Scientist: Which surface of this Bacillus iron-sulfur cluster repair di-iron protein does the nanobody cover?

Target: MKEMFTEQSIIGEIVTVFPKASDLLKTYKIDFCCGGNRPLGEALKERNLAAEEILEQLNYCISNLLIKQ

Starting nanobody: EVQLVESGGGLVRAGGSLRLSCAASLRGYNFDLSLLGWFRQDPGKEREFVAAISGFFGVTSYPDSVKGRFTISKDNARNAVYLQMNNLKPEDTAVYYCAVLRLLRGGGLRPAYWGQGTQVTVSS

Predicted complex (target, then binder):
Amino acid sequence: MKEMFTEQSIIGEIVTVFPKASDLLKTYKIDFCCGGNRPLGEALKERNLAAEEILEQLNYCISNLLIKQ
Amino acid sequence: EVQLVESGGGLVRAGGSLRLSCAASLRGYNFDLSLLGWFRQDPGKEREFVAAISGFFGVTSYPDSVKGRFTISKDNARNAVYLQMNNLKPEDTAVYYCAVLRLLRGGGLRPAYWGQGTQVTVSS
């Protein structure tokens, strides 16, 4: 219920729901415009990034920014 | 290897302020992506959540008991987390622990690593 994003979440949809996520995606060089129509997990794997830490940041922040307040 | 060292505790009168510091060494973790927080504990009781901060976005959370009085902050350059405690009350007396946190699938926060703790005593 509280986990909004997973490795299966589509990158473009993440940015639509959580625009500030673009700052994190830019930092880790994940394309969210032309290459955003695919699962986040695929992009993270291509860049050899740990999905757990990235998803933790996204899920913690969205639940505290949008759902609680 | 994860090491967390708290400092800044002490005795303060009610209404006063203290600033706690936590120096973090997070081998195997990216400090900039880590969730960090503070807990407190009275003898014989379970540790109580006090504050959390996300490493990347700086998003904070607090229980109602401290909201508006306590502020967590993070200094990525110094690998440090702080707790500014204002308008302290006797019921804030506890051992305060710095912790590395993980987000559970159900949405709860699970402490994964703890510091040794620092005593805060608030007298009336």
């Amino acid at each position: 219920m509280k986990e909004m994003f997973t490795e299966q979440s589509i990158i473009g949809e993440i940015v639509t729901v959580f625009p500030k996520a673009s700052d994190l995606l830019k930092t880790y060089k994940i394309d969210f415009c032309c290459g955003g129509n695919r699962p986040l997990g695929e992009a993270l794997k291509e860049r050899n990034l740990a999905a757990e830490e990235i998803l933790e940041q996204l899920n913690y922040c969205i639940s505290n920014l949008l759902i609680k307040q | 290897e994860v090491q967390l060292v708290e400092s800044g505790g002490g005795l303060v009168r009610a209404g006063g302020s203290l600033r706690l510091s936590c120096a973090a060494s997070l081998r195997g973790y990216n400090f900039d992506l880590s969730l960090l927080g503070w807990f407190r504990q009275d003898p014989g009781k379970e540790r109580e959540f006090v504050a959390a901060i996300s490493g990347f976005f700086g998003v904070t959370s607090y229980p109602d008991s401290v909201k508006g009085r306590f502020t967590i902050s993070k200094d990525n350059a110094r690998n440090a987390v702080y707790l500014q405690m204002n308008n302290l009350k006797p019921e804030d007396t506890a051992v305060y622990y710095c912790a590395v946190l993980r987000l559970l699938r159900g949405g709860g926060l699970r402490p994964a690593y703890w510091g040794q703790g620092t005593q805060v005593t608030v007298s009336s």

Colleague: A mostly helical face, with a hydrophobic patch around the target's Leu24, Leu58 and Cys61, beside its Gln57, Tyr60 and several glutamates. Both chains are numbered sequentially, without an antibody scheme. Every structure and binding verdict here is computed rather than measured.

Scientist: Evaluate binder mutations Ser54 to Gln, Leu101 to Arg and Gly107 to Ser: better or worse?

Colleague: Predicted worse. Ser54 in CDR2 rests against the target's Tyr60, where glutamine may lack room, while the other two contribute little contact. The variant has no reliable pose, so its new contacts are unknown.

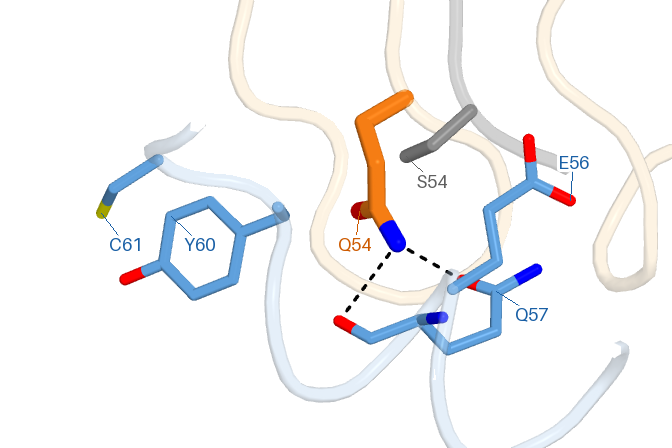
Ser54 to Gln near target Gln57 and Tyr60, with the old side chain gray, the new orange and target residues blue. Each close-up shows one of several predicted models, with close polar atoms joined by dashes; a bond that most other predictions lack is treated as absent in the text.

Scientist: Is Ala52 to Lys with Gly55 to Glu an upgrade?

Colleague: No, a predicted downgrade, with uncertain placement. Ala52 grazes the target's Tyr60, and Gly55's backbone hydrogen-bonds to target Gln57. Long, charged side chains may fit poorly in this stretch of CDR2.

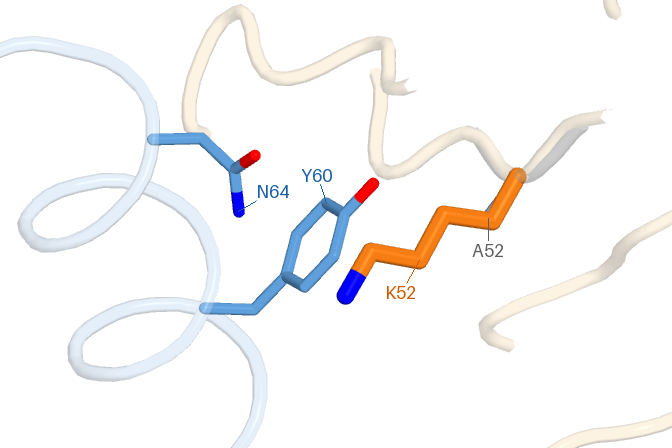
Ala52 to Lys, overlaid on the earlier pose, near target Tyr60 and Asn64.

Scientist: Consider Ser54 to Tyr, Gly55 to Ser and Leu101 to Ile. What happens to binding?

Colleague: They lower it in the prediction, leaving no dependable pose. A larger residue again replaces Ser54 against target Tyr60, so crowding is plausible, though the other mutations could contribute.

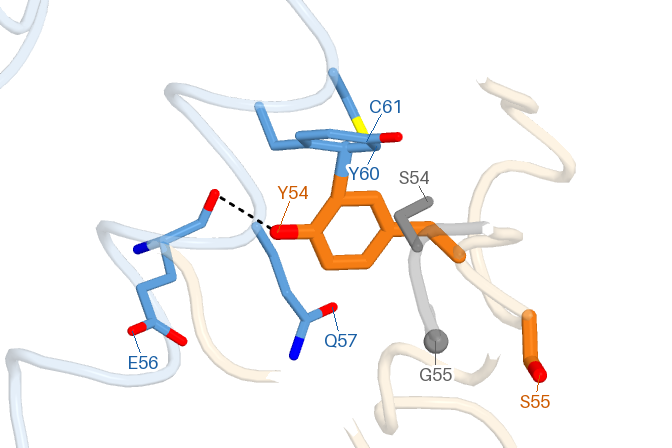
Ser54 to Tyr and Gly55 to Ser near target Gln57 and Tyr60.

Scientist: Are Ala52 to Arg, Ser61 to Leu and Arg105 to Lys deleterious?

Colleague: Yes, deleterious as modelled, and the docking is unresolved. Leucine lacks the hydroxyl that Ser61 can use to hydrogen-bond with target Tyr60, and arginine adds bulk nearby. Arg105 only brushes target Glu3.

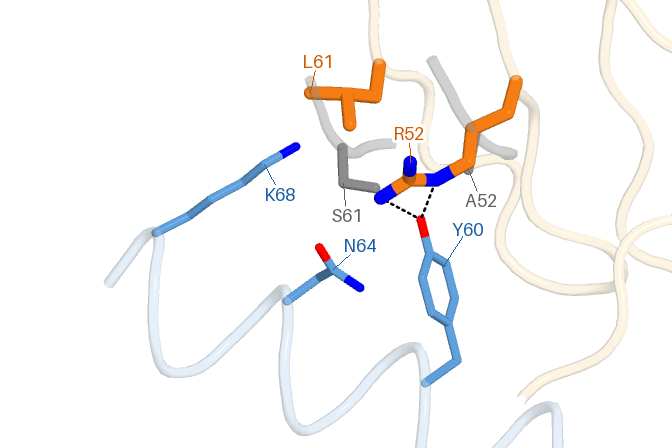
Ala52 to Arg and Ser61 to Leu near target Tyr60, Asn64 and Lys68.

Scientist: Before I order Ala52 to Leu, Thr60 to Ser and Gly106 to Lys, do they hurt?

Colleague: Yes, predicted binding suffers, with no trustworthy pose. Ala52 and Thr60 touch the target lightly, and Gly106 has no steady contact, so contacts explain little. Position 52 may simply need to stay small.

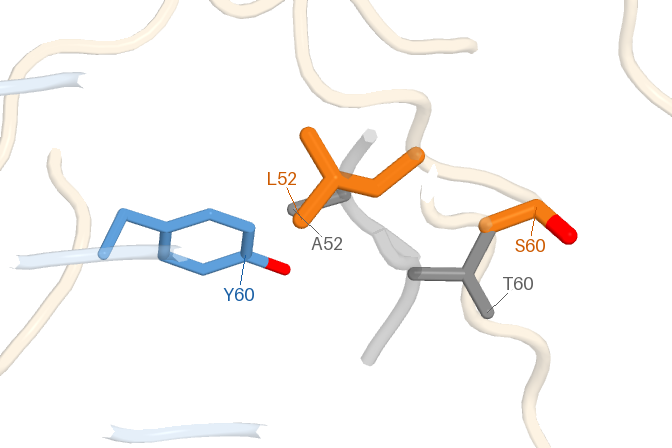
Thr60 to Ser and Ala52 to Leu beside target Tyr60.

Scientist: How do you rate Phe57 to Tyr, Arg102 to Leu and Gly106 to Trp?

Colleague: A worse binder by prediction, with no clear placement. Phe57 sits among the target's Phe18, Leu24, Leu58 and Cys61, where a hydroxyl may be costly to bury. Leucine also cannot make Arg102's salt bridges to target Glu52 and Glu56.

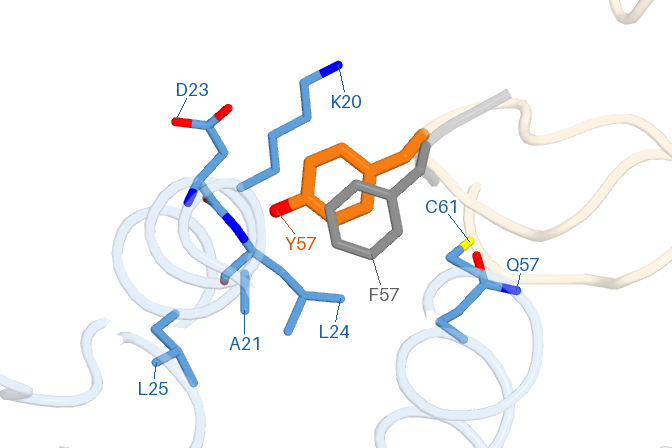
Phe57 to Tyr, overlaid on the earlier pose, near target Ala21, Leu24 and Cys61.

Scientist: Would Leu33 to Phe, Phe56 to Ser and Phe57 to Ala be an upgrade?

Colleague: No, a computed downgrade without a settled pose. Removing both CDR2 rings probably uncovers the patch around target Leu24. Leu33 in CDR1 lies against target Tyr28, Glu53 and Ile54, where phenylalanine may fit differently.

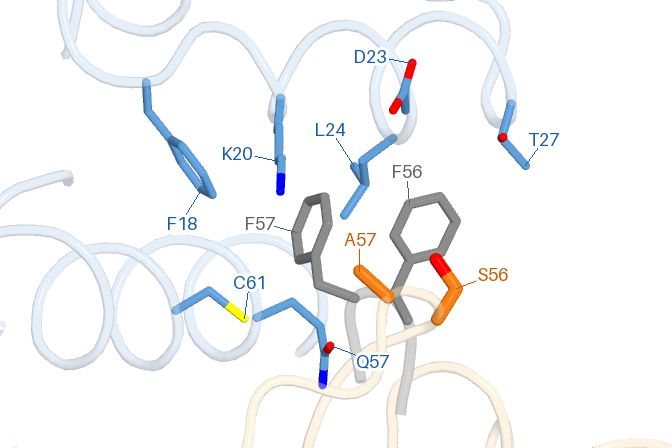
Phe57 to Ala and Phe56 to Ser, overlaid on the earlier pose, near target Phe18, Leu24 and Thr27.

Scientist: Take Tyr29 to Phe, Asp32 to Leu and Arg102 to Lys. Does binding rise or fall?

Colleague: Predicted binding rises greatly, making this the working design. Lys102 keeps the salt bridge to target Glu52 but loses the one to Glu56. Phe29 has no steady contact, Leu32 grazes target Tyr28 and Gln57, and binder Ser34 gains a backbone hydrogen bond to that glutamine. Removing Asp32's charge near an acidic surface may help, but no mutation is isolated.

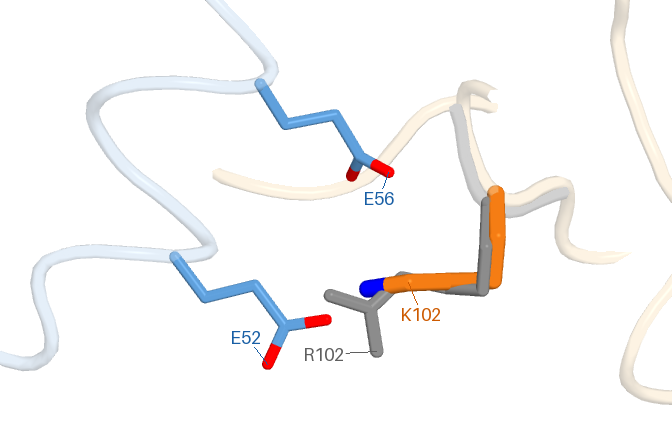
Arg102 to Lys with target Glu52 and Glu56.

Scientist: Is Leu35 to Asn with Phe56 to Met deleterious?

Colleague: Yes, severely so in the prediction, and the pose becomes unreliable. Leu35 lies against target Glu56 and Tyr60, and Phe56 covers target Asp23, Leu24, Thr27 and Gln57. Polar asparagine and flexible methionine probably cover those surfaces less well.

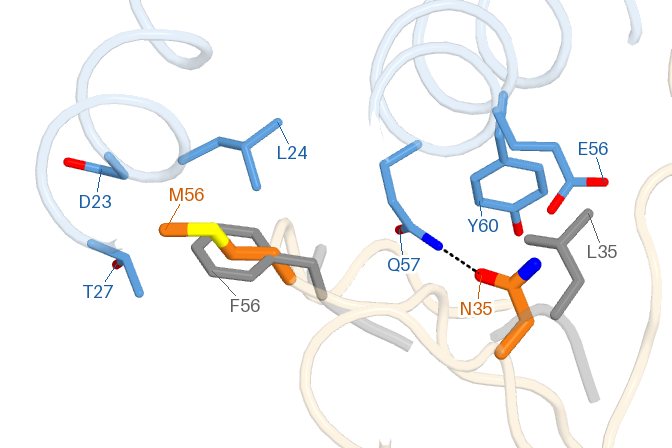
Phe56 to Met and Leu35 to Asn near target Leu24, Thr27, Glu56 and Tyr60.

Scientist: Would I hurt binding by ordering Phe57 to Tyr with Leu103 to Phe?

Colleague: Yes, modelled binding suffers badly, with no credible placement. Tyrosine again brings a hydroxyl into the hydrophobic patch. Leu103 in CDR3 nestles against target Met4, Glu56, Asn59 and Tyr60, where a rigid ring might not fit.

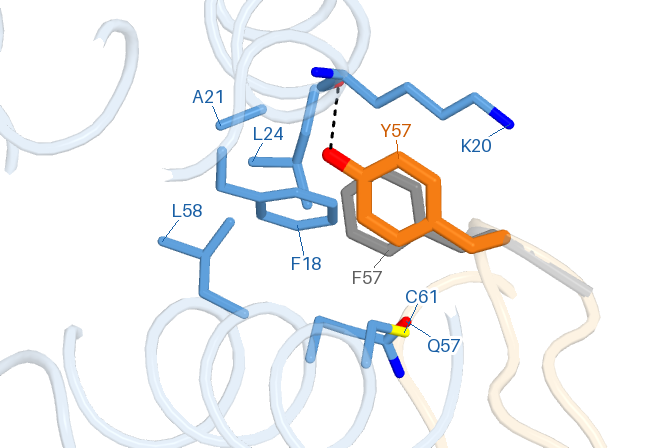
Phe57 to Tyr among target Phe18, Leu24, Leu58 and Cys61.

Scientist: Evaluate Ile53 to Tyr with Leu101 to His.

Colleague: A far worse binder, as predicted, with its position undetermined. Ile53 only skims target Tyr60, and Leu101 target Glu56, so contacts don't explain the size. These residues may support the binder's own loops.

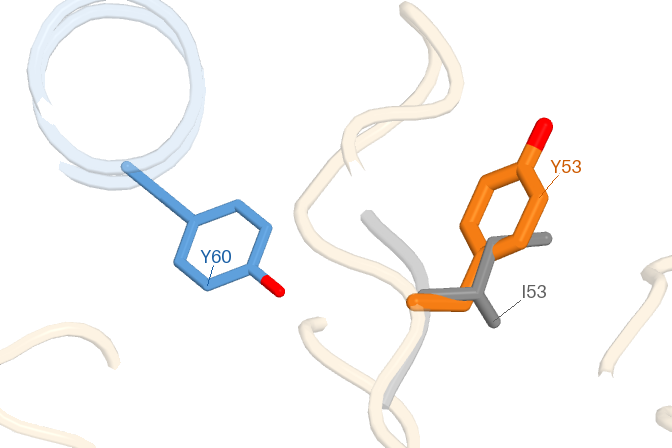
Ile53 to Tyr, overlaid on the earlier pose, beside target Tyr60.

Scientist: Is Ser34 to Gln with Gly55 to Thr an upgrade on the working design?

Colleague: Yes, a predicted upgrade, and both carry forward. Gln34 keeps the backbone hydrogen bond to target Gln57 and adds a hydrogen bond to target Glu53, plausibly through its longer reach. Thr55 grazes target Gln57 as glycine did, while binder Leu33 loses its backbone bond there. Either mutation could supply the gain.

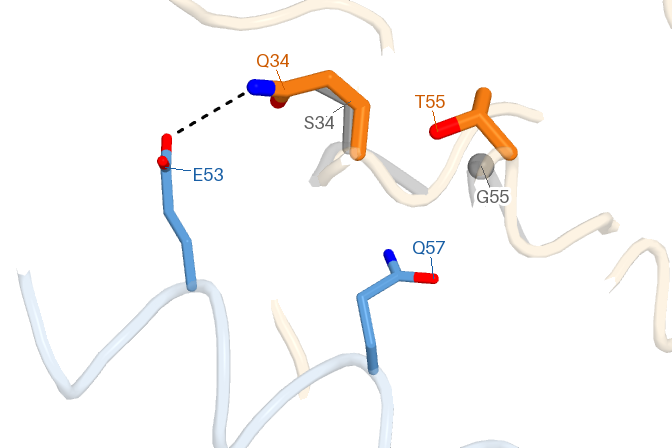
Ser34 to Gln and Gly55 to Thr with target Glu53 and Gln57.

Scientist: Consider Leu32 to Gly, Leu33 to Phe and Leu109 to His. Which way does binding go?

Colleague: Sharply down in the model, with no firm pose. Leu32 is peripheral, but Leu33 sits against target Tyr28 and Ile54, and Leu109 against target Tyr60. Rings may match those spots less well than leucine.

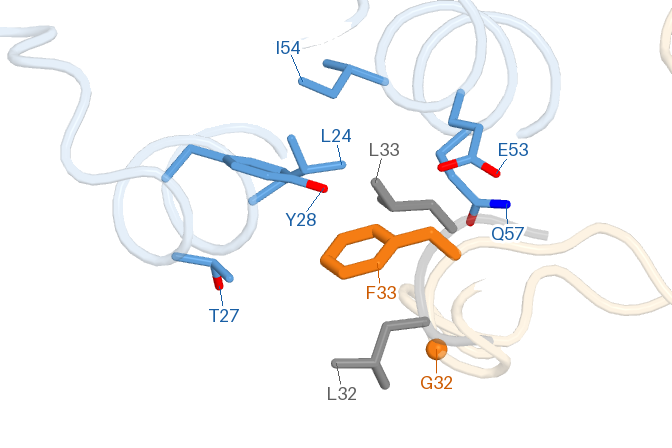
Leu33 to Phe and Leu32 to Gly near target Tyr28, Glu53 and Ile54.

Scientist: Are Leu33 to Arg, Ala52 to Tyr and Ser61 to Tyr deleterious?

Colleague: Yes, strongly, by prediction, and no convincing pose emerges. Arginine puts charge into Leu33's largely nonpolar site. Both tyrosines may crowd target Tyr60, endangering Ser61's hydrogen bonds to it.

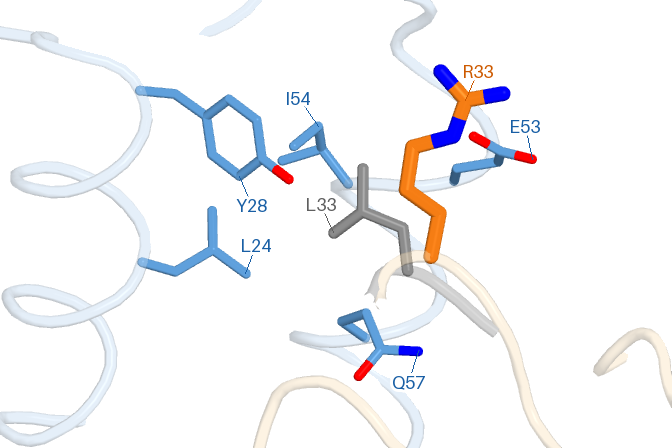
Leu33 to Arg, overlaid on the earlier pose, near target Tyr28, Glu53 and Ile54.

Scientist: Before Leu33 to Ile, Phe56 to Ile and Phe57 to Met go on the order sheet, do they hurt?

Colleague: Yes, expected binding suffers greatly, and placement is uncertain. All remain hydrophobic, which suggests that shape matters too, whether leucine's against target Tyr28 or the flat rings' around target Leu24.

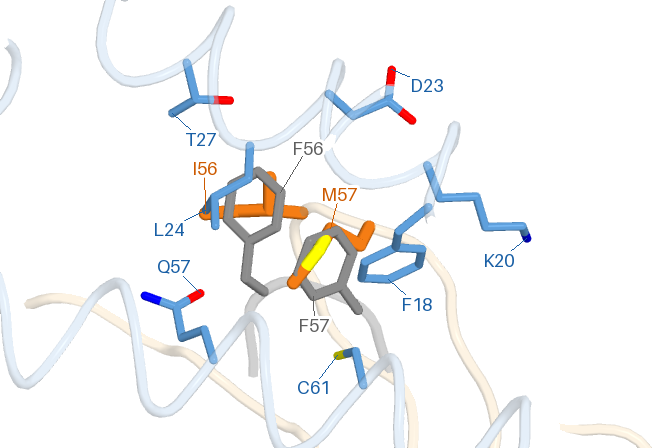
Phe57 to Met and Phe56 to Ile near target Phe18, Leu24 and Thr27.

Scientist: Better or worse with Leu32 to Gly, Leu103 to Arg and Pro111 to Gly?

Colleague: Predicted better, so this becomes the working design. Arg103 preserves leucine's packing against target Glu56, Asn59 and Tyr60 and its backbone bond to Glu56, while its charged tip adds a salt bridge to target Glu3. That is a plausible cause, though not isolated. Neither glycine contacts the target steadily.

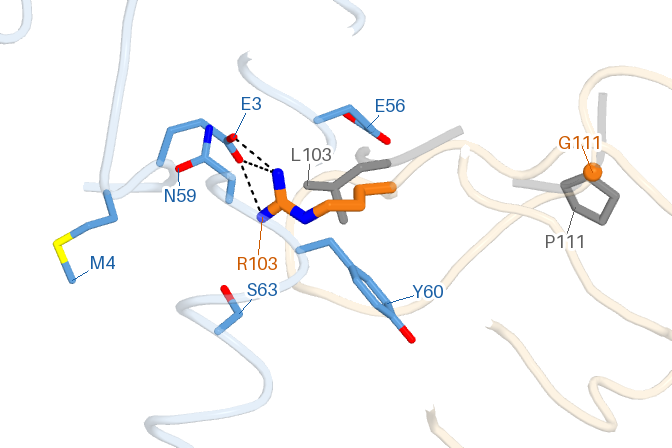
Leu103 to Arg and Pro111 to Gly, with target Glu3, Glu56, Asn59 and Tyr60.

Scientist: Do Phe56 to Glu, Val59 to Ile and Leu109 to Gly make an upgrade?

Colleague: No, a large predicted downgrade with no dependable pose. Glutamate replaces a ring beside target Asp23, inviting repulsion. Glycine removes Leu109's packing on target Tyr60, and isoleucine enlarges Val59 against target Tyr60, Cys61 and Asn64.

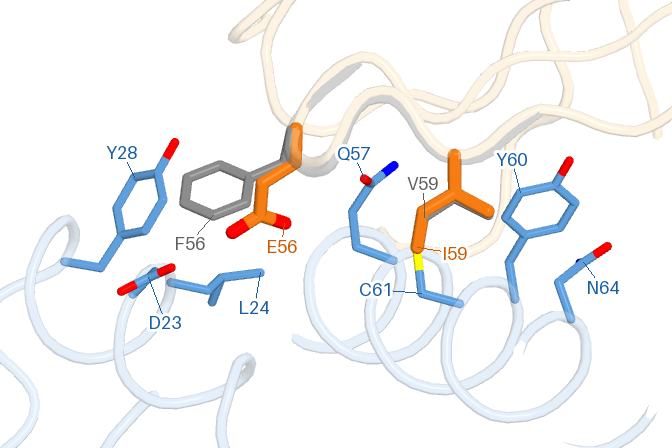
Phe56 to Glu and Val59 to Ile, overlaid on the earlier pose, near target Asp23, Leu24 and Tyr60.

Scientist: What do Phe29 to Arg, Leu33 to Asn and Leu109 to Ile do to binding?

Colleague: They lower it greatly, as computed. Asn33 trades leucine's broad packing for a hydrogen bond to target Tyr28, while binder Asn30 loses its own bond there. Binder Phe56 loses its contacts with target Gln57, although Ser54 gains a hydrogen bond to it. Ile109 still meets target Tyr60 and Arg29 has no steady contact, so I suspect position 33.

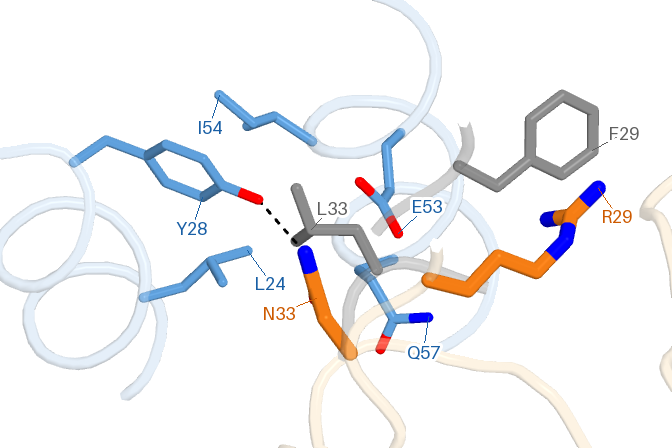
Leu33 to Asn and Phe29 to Arg near target Tyr28, Glu53 and Ile54.

Scientist: Are Gly28 to Asn, Phe29 to Tyr and Thr55 to Gly deleterious?

Colleague: Yes, heavily in the prediction. Positions 28 and 29 make no steady contact afterward, and Gly55 still grazes target Gln57. Yet binder Asn30 loses its hydrogen bond to target Tyr28, and Ser61 its backbone bond to target Tyr60, perhaps because the loops shift.

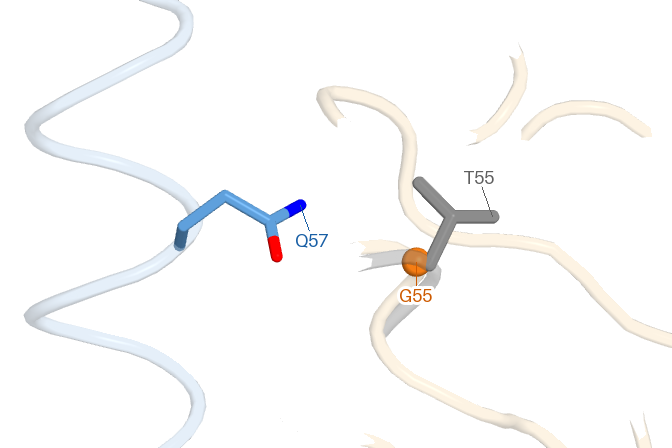
Thr55 to Gly beside target Gln57.

Scientist: Which design is best overall?

Colleague: The one carrying Phe29, Gly32, Gln34, Thr55, Lys102, Arg103 and Gly111. It is predicted to bind far better than the start, with moderate confidence in the interface.

Final nanobody: EVQLVESGGGLVRAGGSLRLSCAASLRGFNFGLQLLGWFRQDPGKEREFVAAISTFFGVTSYPDSVKGRFTISKDNARNAVYLQMNNLKPEDTAVYYCAVLKRLRGGGLRGAYWGQGTQVTVSS

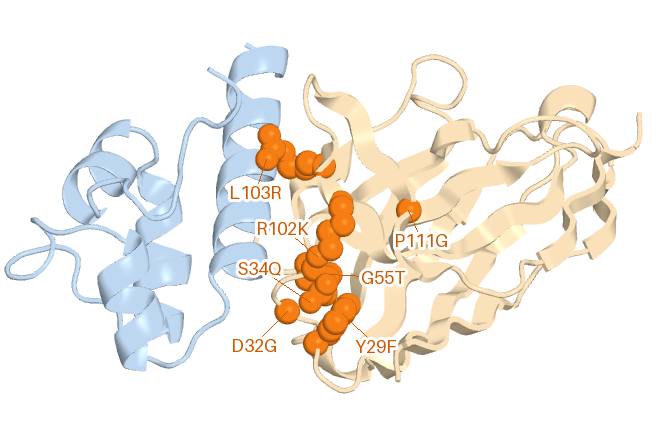
The final complex, target pale blue and binder pale orange, with side chains that differ from the start as orange spheres.

Scientist: What does this target want from a binder?

Colleague: The predictions favor Phe56 and Phe57 over the target's Leu24 patch, Leu33 against its Tyr28 and Ile54, and Leu35, Val59 and Leu109 around its Tyr60. They favor binder Gln34 and Ser61 for hydrogen bonds, and Lys102 and Arg103 for salt bridges to target Glu52 and Glu3. Mutations came in groups, so individual preferences are inferences. Still, the predictions argue against enlarging binder positions 52, 54 and 61, making the hydrophobic anchors polar, or assuming another hydrophobic shape will serve equally well.